# Substitutions in a nanobody against a RelE/ParE family toxin

An aspartate in a short helical turn is the landmark of this site, where tyrosines and lysines of the starting nanobody converged on one acidic side chain. It belongs to a type II toxin-antitoxin system RelE/ParE family toxin from Robertmurraya, whose sequence here may represent a single domain. All structures and outcomes below were computed, and no affinity was measured.

Target: MEKILKQTEKKNKHLYSELIKKRQEIVNDPLIGTKLKGDLKEFRSLDFKFKGHELRICYAYYQEDNHVVFLYAGTRENFYDEVKRYVNR

Starting nanobody: EVQLVESGGGLVQAGESLRLSCAASGSTSGILYWGWYRQPPGKQREGVAAIHIDGSTKYAESVKGRFAISKANAKNTVYLQMNSLRPEDTAVYYCKVAVIGAKYWGQGTQVTVSS

The two are predicted to dock like this:
């Protein structure tokens, strides 16, 4: 996710600002996202709209360690496959 | 299954530096974060530093500015550079990795900082 944020910051400051806000919301309340199903059941996603587009942030929350690990941000299309590809890199 | 081997511990004087290594082997795809933890004598184990799959890092306040975590992806190895060491940094240092559904720990390496 860090790489996506750097690219977005250069290309679209409004989208970048919204992603930072959503990232902070998740850090403040890691259980806000919905658990995913199947192979990705350890992960959560938070859906939101920005300027008419439906976006999704995928993250893991390790409560014992208090770690929020951001994995992916993007549209809902092919979301599961994109997250799997990223984790298995 | 992931196996972790720490190295680089030892005895040093206050103000000196050490670099710890943690080599991961086995099923190393799918690691979501790597962490360094330490257990000081007579105290509970505490988090020191972590690096996440997206490259972001997290540090305990007591080590910010002095310790740096890094990862060599091609080697499946994480490092902890420990600068400006203090006697209170004396502890057994453990490497930890988290994957989907499991966590793995190394055996620990002793770091002793004398005044």
């Amino acid at each position: 996710m860090e790489k996506i944020l750097k690219q977005t910051e250069k290309k679209n400051k409004h989208l970048y600002s919204e992603l930072i806000k959503k990232r902070q919301e998740i850090v403040n309340d890691p259980l806000i996202g919905t658990k995913l199903k199947g192979d990705l059941k350890e992960f959560r996603s938070l859906d939101f709209k920005f300027k008419g587009h439906e976006l999704r942030i995928c993250y893991a929350y390790y409560q014992e360690d208090n770690h929020v690990v951001f994995l992916y941000a993007g549209t809902r299309e092919n979301f599961y496959d994109e997250v799997k590809r990223y984790v298995n890199r | 299954e992931v196996q972790l081997v720490e190295s680089g511990g030892g005895l040093v004087q206050a103000g000196e530096s050490l670099r710890l290594s943690c080599a991961a082997s086995g099923s190393t795809s799918g690691i979501l974060y790597w962490g360094w933890y330490r257990q000081p004598p007579g105290k509970q184990r505490e988090g020191v530093a972590a690096i996440h799959i997206d490259g972001s890092t997290k540090y305990a306040e007591s080590v910010k500015g002095r310790f740096a975590i890094s990862k060599a992806n091609a080697k499946n190895t994480v490092y902890l550079q420990m600068n400006s060491l203090r006697p209170e940094d004396t502890a057994v240092y453990y490497c930890k990795v988290a994957v989907i559904g499991a966590k793995y720990w190394g055996q620990g390496t002793q770091v002793t900082v004398s005044s």

Numbering runs sequentially along each chain and follows no antibody scheme. The aspartate is the target's D65, and the toxin's Y62, H67 and V69 lie on neighbouring strands. Each variant was made from, and compared with, the best design so far.

## L32->Y

The binder's L32, in CDR1, rested against the target's Y62. Tyrosine in its place reduced predicted binding. No reliable pose emerged, so a poor fit for the larger ring is only a guess.

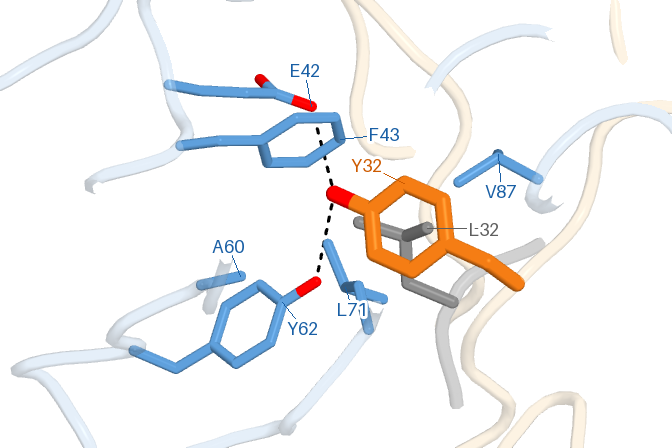
L32->Y near target F43, Y62 and L71, with the old side chain gray, the new one orange and target residues blue. The close-ups each come from a single predicted structure, whose polar contacts are dashed; a bond that most other predictions lack is treated as absent in the text.

## L32->R and G101->N

Arginine replaced the same leucine, while asparagine replaced CDR3's G101, which grazed the target's E42. This variant was a poorer predicted binder. Its placement was uncertain, and either substitution could have been responsible.

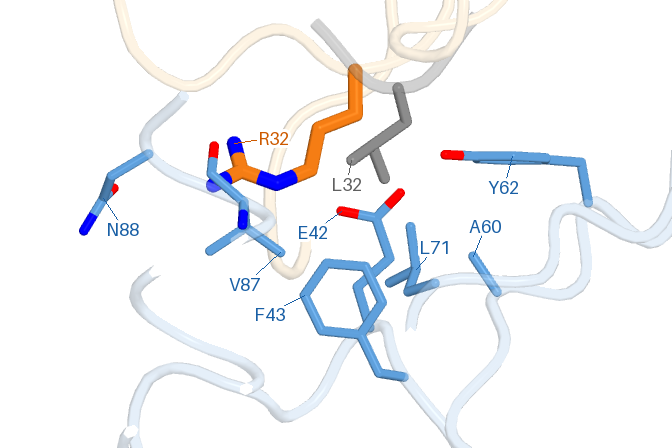
L32->R near target E42, F43 and Y62.

## Y33->D

Y33 in CDR1 lay against the target's Y62, D65, H67 and V69 and hydrogen bonded to D65. With aspartate there, predicted binding was reduced. The model found no dependable pose, plausibly because a broad ring had given way to a negative charge beside the acidic D65.

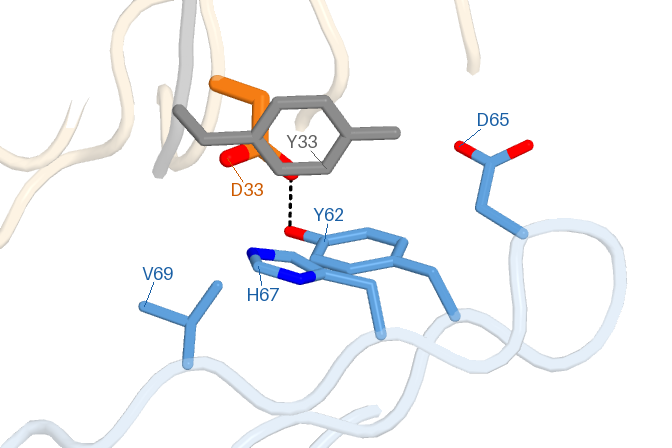
Y33->D with target Y62, D65, H67 and V69.

## V99->L

CDR3's V99 only brushed the target's Y62. Leucine left predicted binding essentially unchanged and was not kept. Its backbone hydrogen bonded to Y62, but the binder's K103 lost its salt bridge to D65, perhaps cancelling the gain.

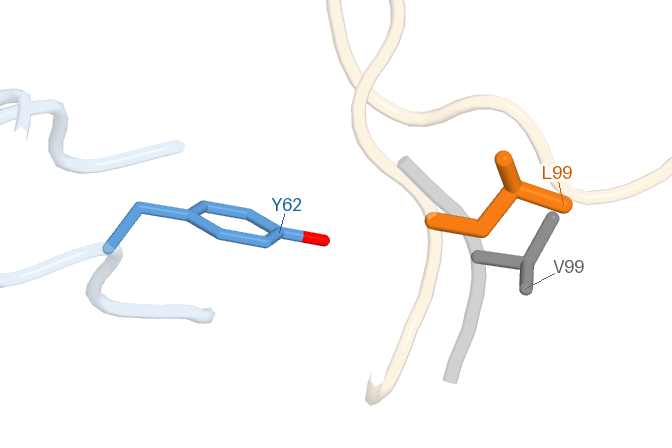
V99->L beside target Y62.

## G30->A

G30 in CDR1 made glancing contact with the target's V87. Alanine improved predicted binding and was carried forward. A30 packed against V87, and their backbones formed a hydrogen bond. The methyl group probably supplied hydrophobic contact while restraining a flexible loop. Other contacts rearranged, with the binder's L32 leaving the target's Y62 and the binder's K103 settling against it.

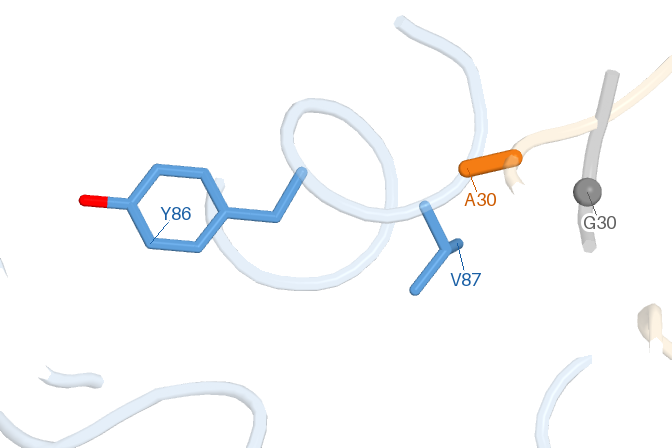
G30->A with target Y86 and V87.

## I100->H

I100 in CDR3 now sat against the target's F43 and V87. The histidine variant was superior by the score and became the best design so far. H100 kept those contacts, added the target's L40 and E42, and hydrogen bonded to E42 and the backbone of D39. A flat ring with polar nitrogens seems well suited to this patch, where hydrophobic side chains adjoin hydrogen-bond acceptors.

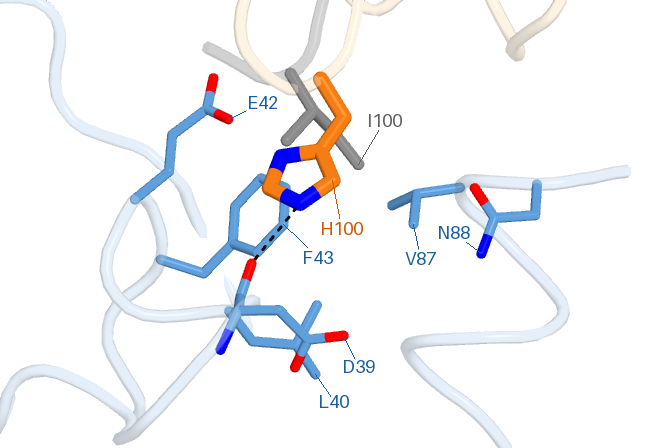
I100->H among target D39, L40, E42, F43 and V87.

## Y33->S

The binder's Y33 still covered the target's Y62, H67 and V69 and hydrogen bonded to D65. Serine made a poorer predicted binder. Of those partners it retained only Y62, and the pose shifted, separating the binder's A30 from the target's V87. A small hydroxyl-bearing side chain apparently could not stand in for the ring.

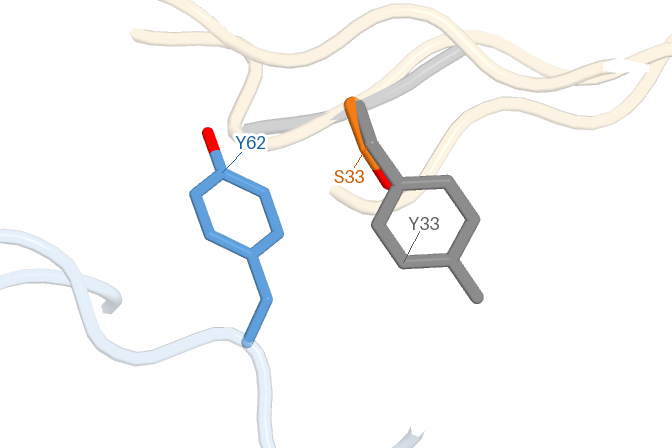
Y33->S beside target Y62, with the old binder laid onto the new pose.

## L32->M and I53->V

By now the binder's L32 leaned on the target's F43, and I53 in CDR2 on the target's Y86. Together, methionine and valine reduced predicted binding. M32 lay against the target's Y62, V69 and L71, V53 made only faint contacts, and the binder's A30 lost its hold on V87. These losses may explain the decline, though neither substitution was tested alone.

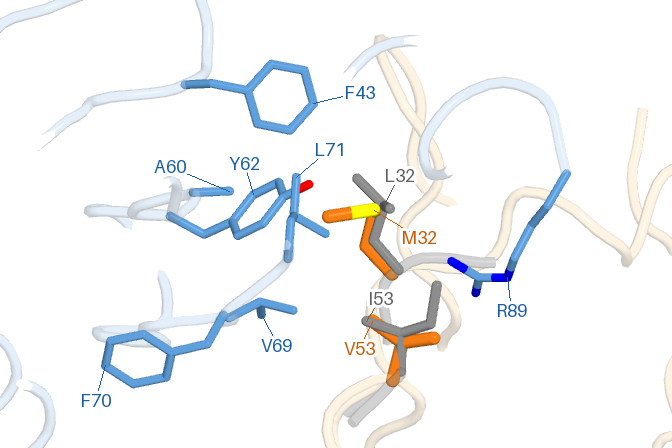
L32->M and I53->V near target F43, Y62, V69, F70 and L71.

## H100->L

The binder's H100 combined packing with hydrogen bonds to the target's D39 and E42. Leucine was inferior by the score. It touched E42 and F43 but made neither bond, suggesting, as isoleucine had, that hydrophobic bulk alone leaves this patch partly unsatisfied.

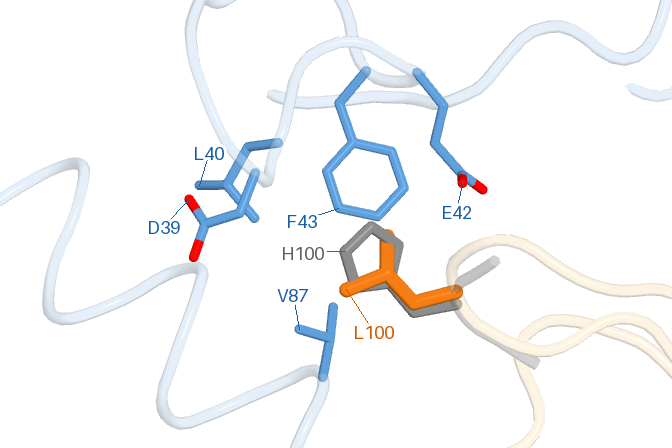
H100->L among target D39, L40, E42, F43 and V87.

## H52->F

H52 in CDR2 hydrogen bonded to the target's H67 and the backbone of V68, and rested on V69. Predicted binding fell sharply with phenylalanine. F52 packed against the target's Y62, D65 and H67 in a shifted pose that also broke the bond between binder A30 and target V87. The histidine's nitrogens, which phenylalanine lacks, probably held the nanobody in register with the strand.

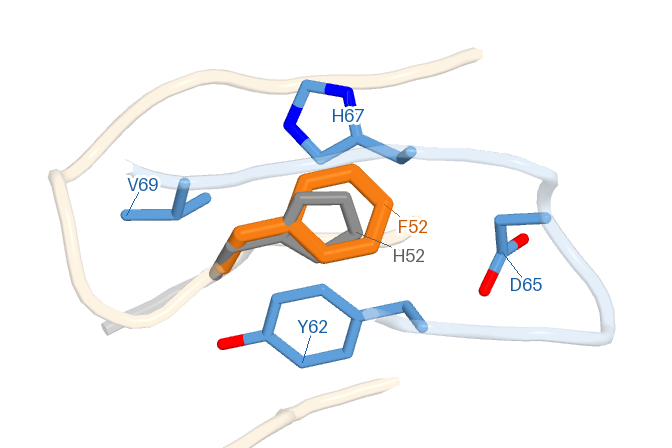
H52->F with target Y62, D65, H67 and V69, the old binder laid onto the new pose.

## G101->S

The binder's G101 hydrogen bonded through its backbone to the target's E42. Serine gave a much poorer predicted binder. That bond survived, but the binder's A30 came away from the target's V87. Local contacts do not explain so large a drop; the loop may need a backbone conformation that favors glycine.

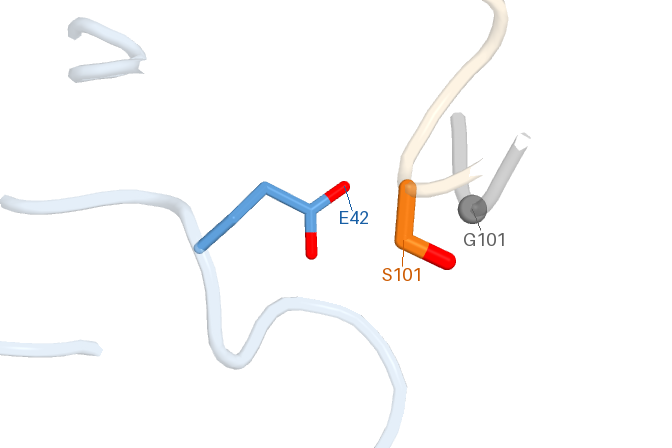
G101->S beside target E42.

## H100->E

Glutamate replaced the binder histidine that bonded to the target's D39 and E42. Predicted binding was greatly reduced. No trustworthy pose was obtained, but repulsion from these acidic neighbours is a likely cause.

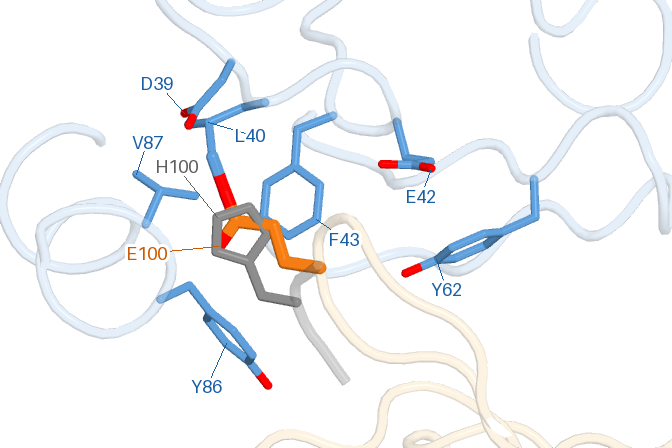
H100->E near target D39, L40, E42 and F43.

## L32->E

The binder's L32, lying against the target's F43, became glutamate. The variant was far inferior by the score. It could not be placed with confidence; a charge would presumably be costly in these largely hydrophobic surroundings.

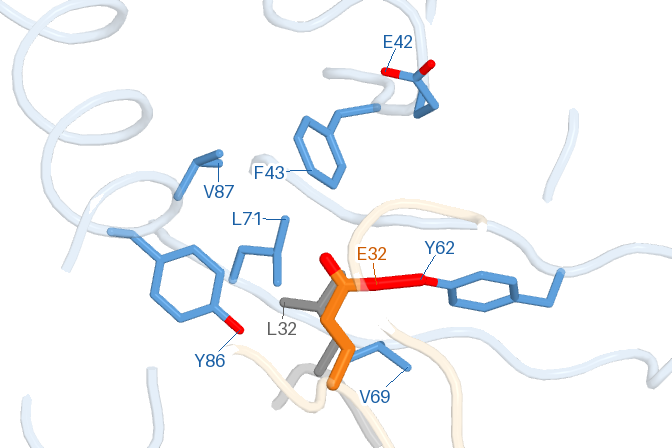
L32->E near target E42, F43, Y62 and V87.

## L32->V

Valine shortened the binder side chain that met the target's F43. It too was a much poorer predicted binder, with no settled pose. Hydrophobicity alone was evidently insufficient, and given the tyrosine result, leucine's particular length and shape probably matter.

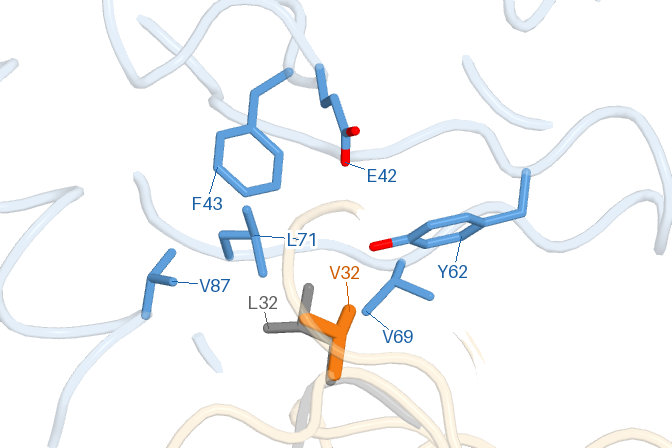
L32->V near target F43, Y62, L71 and V87.

## A50->E

A50 in CDR2 scarcely reached the target's H67. Glutamate reduced predicted binding by a wide margin. E50 packed against H67 and hydrogen bonded to it, but the binder's H52 lost its own bond to H67, and the binder's Y33 and K58 lost theirs to D65. The new contact seems to have displaced a more valuable network.

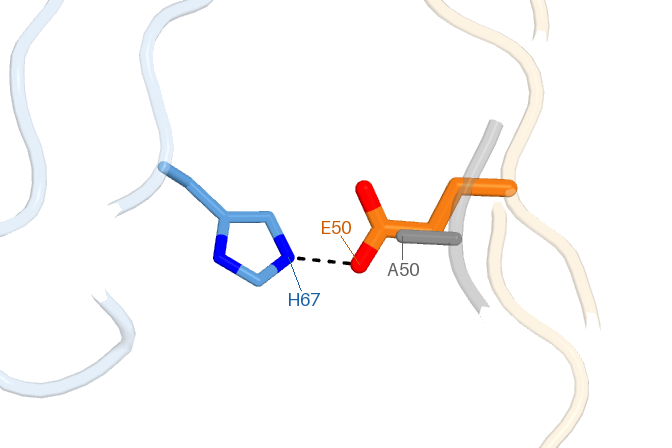
A50->E beside target H67.

## L32->Y and G55->P

Tyrosine replaced the binder's L32, which touched the target's F43, and proline replaced CDR2's G55, which skimmed the target's E2. Predicted binding dropped steeply, and the pose was unresolved. Tyrosine had already fared poorly alone in the starting design, so proline's share is unknown.

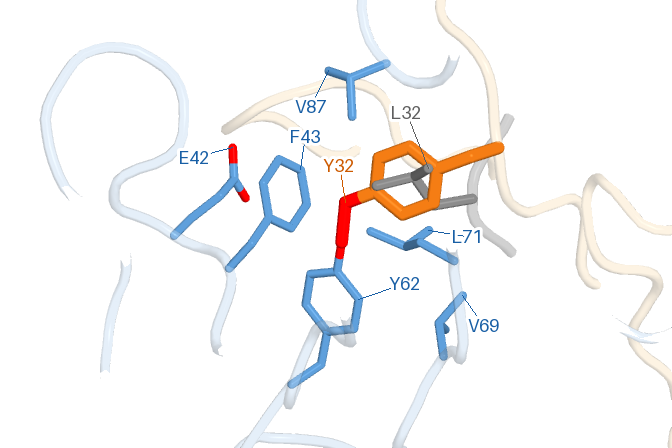
L32->Y near target F43, Y62, V69 and L71.

## D54->F

D54 in CDR2 formed a salt bridge with the target's R23. Phenylalanine was expected to reduce affinity. Its ring met the target's M1, E2, L71 and Y86, but the salt bridge disappeared, as did the packing of binder I53 on Y86 and binder A30 on V87. The added surface apparently did not repay those losses.

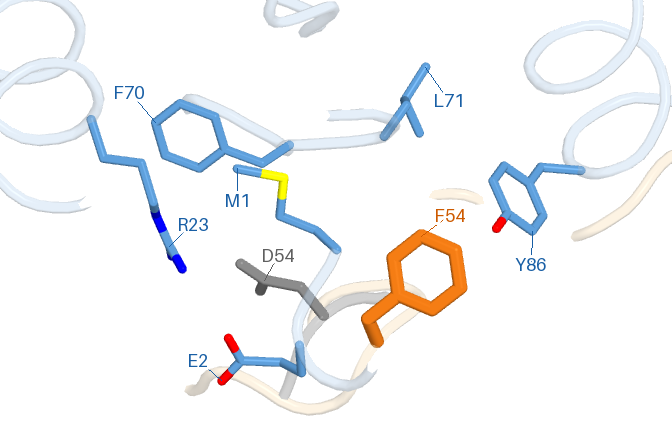
D54->F among target M1, E2, R23, L71 and Y86.

## S29->K and Y33->F

In CDR1, S29 lightly touched the target's V87 and N88, while Y33 covered Y62, H67 and V69 and hydrogen bonded to D65. Lysine and phenylalanine together improved predicted binding, and both were kept. K29 remained peripheral. F33 preserved the ring's packing and extended it to D65, which also regained its salt bridge with the binder's K103. The tyrosine hydroxyl thus appeared dispensable, although the gain cannot be assigned to either substitution.

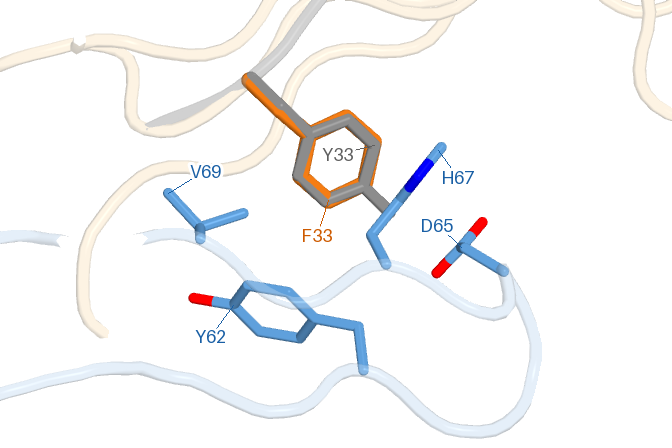
Y33->F with target Y62, D65, H67 and V69.

## A30->V and K103->R

The binder's A30 packed and hydrogen bonded with the target's V87, while CDR3's K103 lay on the target's Y62 and paired with D65. With valine and arginine, the variant was inferior by the score. V30 lost V87, only brushing the target's Y86 and R89. R103 stayed on Y62 but moved its salt bridge to the target's E64. Either change might account for the decline.

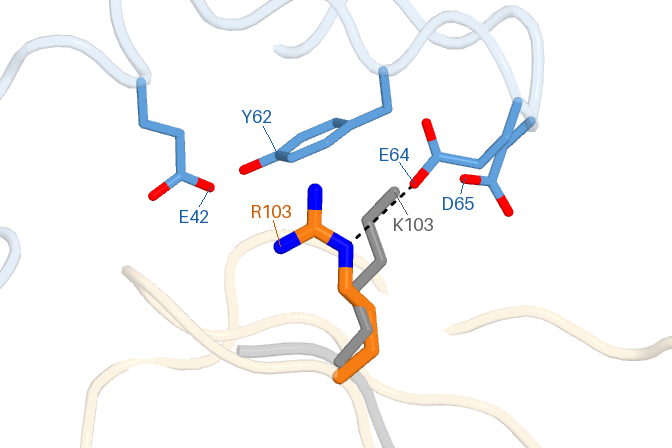
K103->R with target E42, Y62, E64 and D65.

## The final design

The best design overall carried S29->K, G30->A, Y33->F and I100->H. It was a far better predicted binder than the starting nanobody, with a confidently modelled interface.

Final nanobody: EVQLVESGGGLVQAGESLRLSCAASGSTKAILFWGWYRQPPGKQREGVAAIHIDGSTKYAESVKGRFAISKANAKNTVYLQMNSLRPEDTAVYYCKVAVHGAKYWGQGTQVTVSS

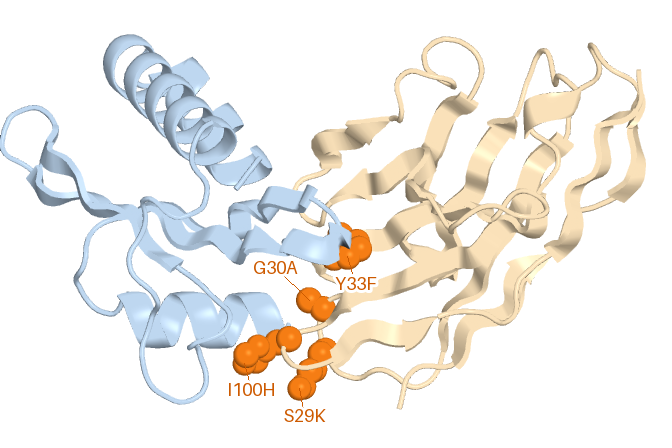
The final complex, with the target pale blue, the binder pale orange and side chains that differ from the start as orange spheres.

## What this target wants from a binder

On the toxin's strands, the predictions favor an aromatic ring at binder position 33, covering Y62, H67 and V69, and histidine at 52, bonding to H67 and the V68 backbone. Around the target's F43 and V87, they favor alanine at 30, leucine at 32 and histidine at 100, which also reaches D39 and E42, with glycine retained at 101. The best model satisfied the target's D65 with the binder's Y37, K96 and K103, paired R23 with the binder's D54, and set the binder's I53 against Y86.

The predictions disfavor acidic residues at binder positions 32, 33, 50 and 100, resizing L32, shrinking the ring at 33, and trading the polar contacts at 52, 54 or 100 for hydrophobic bulk. New contacts often came at the expense of established ones, especially that between binder A30 and target V87, so the modelled results favor additions that leave the existing interface in place.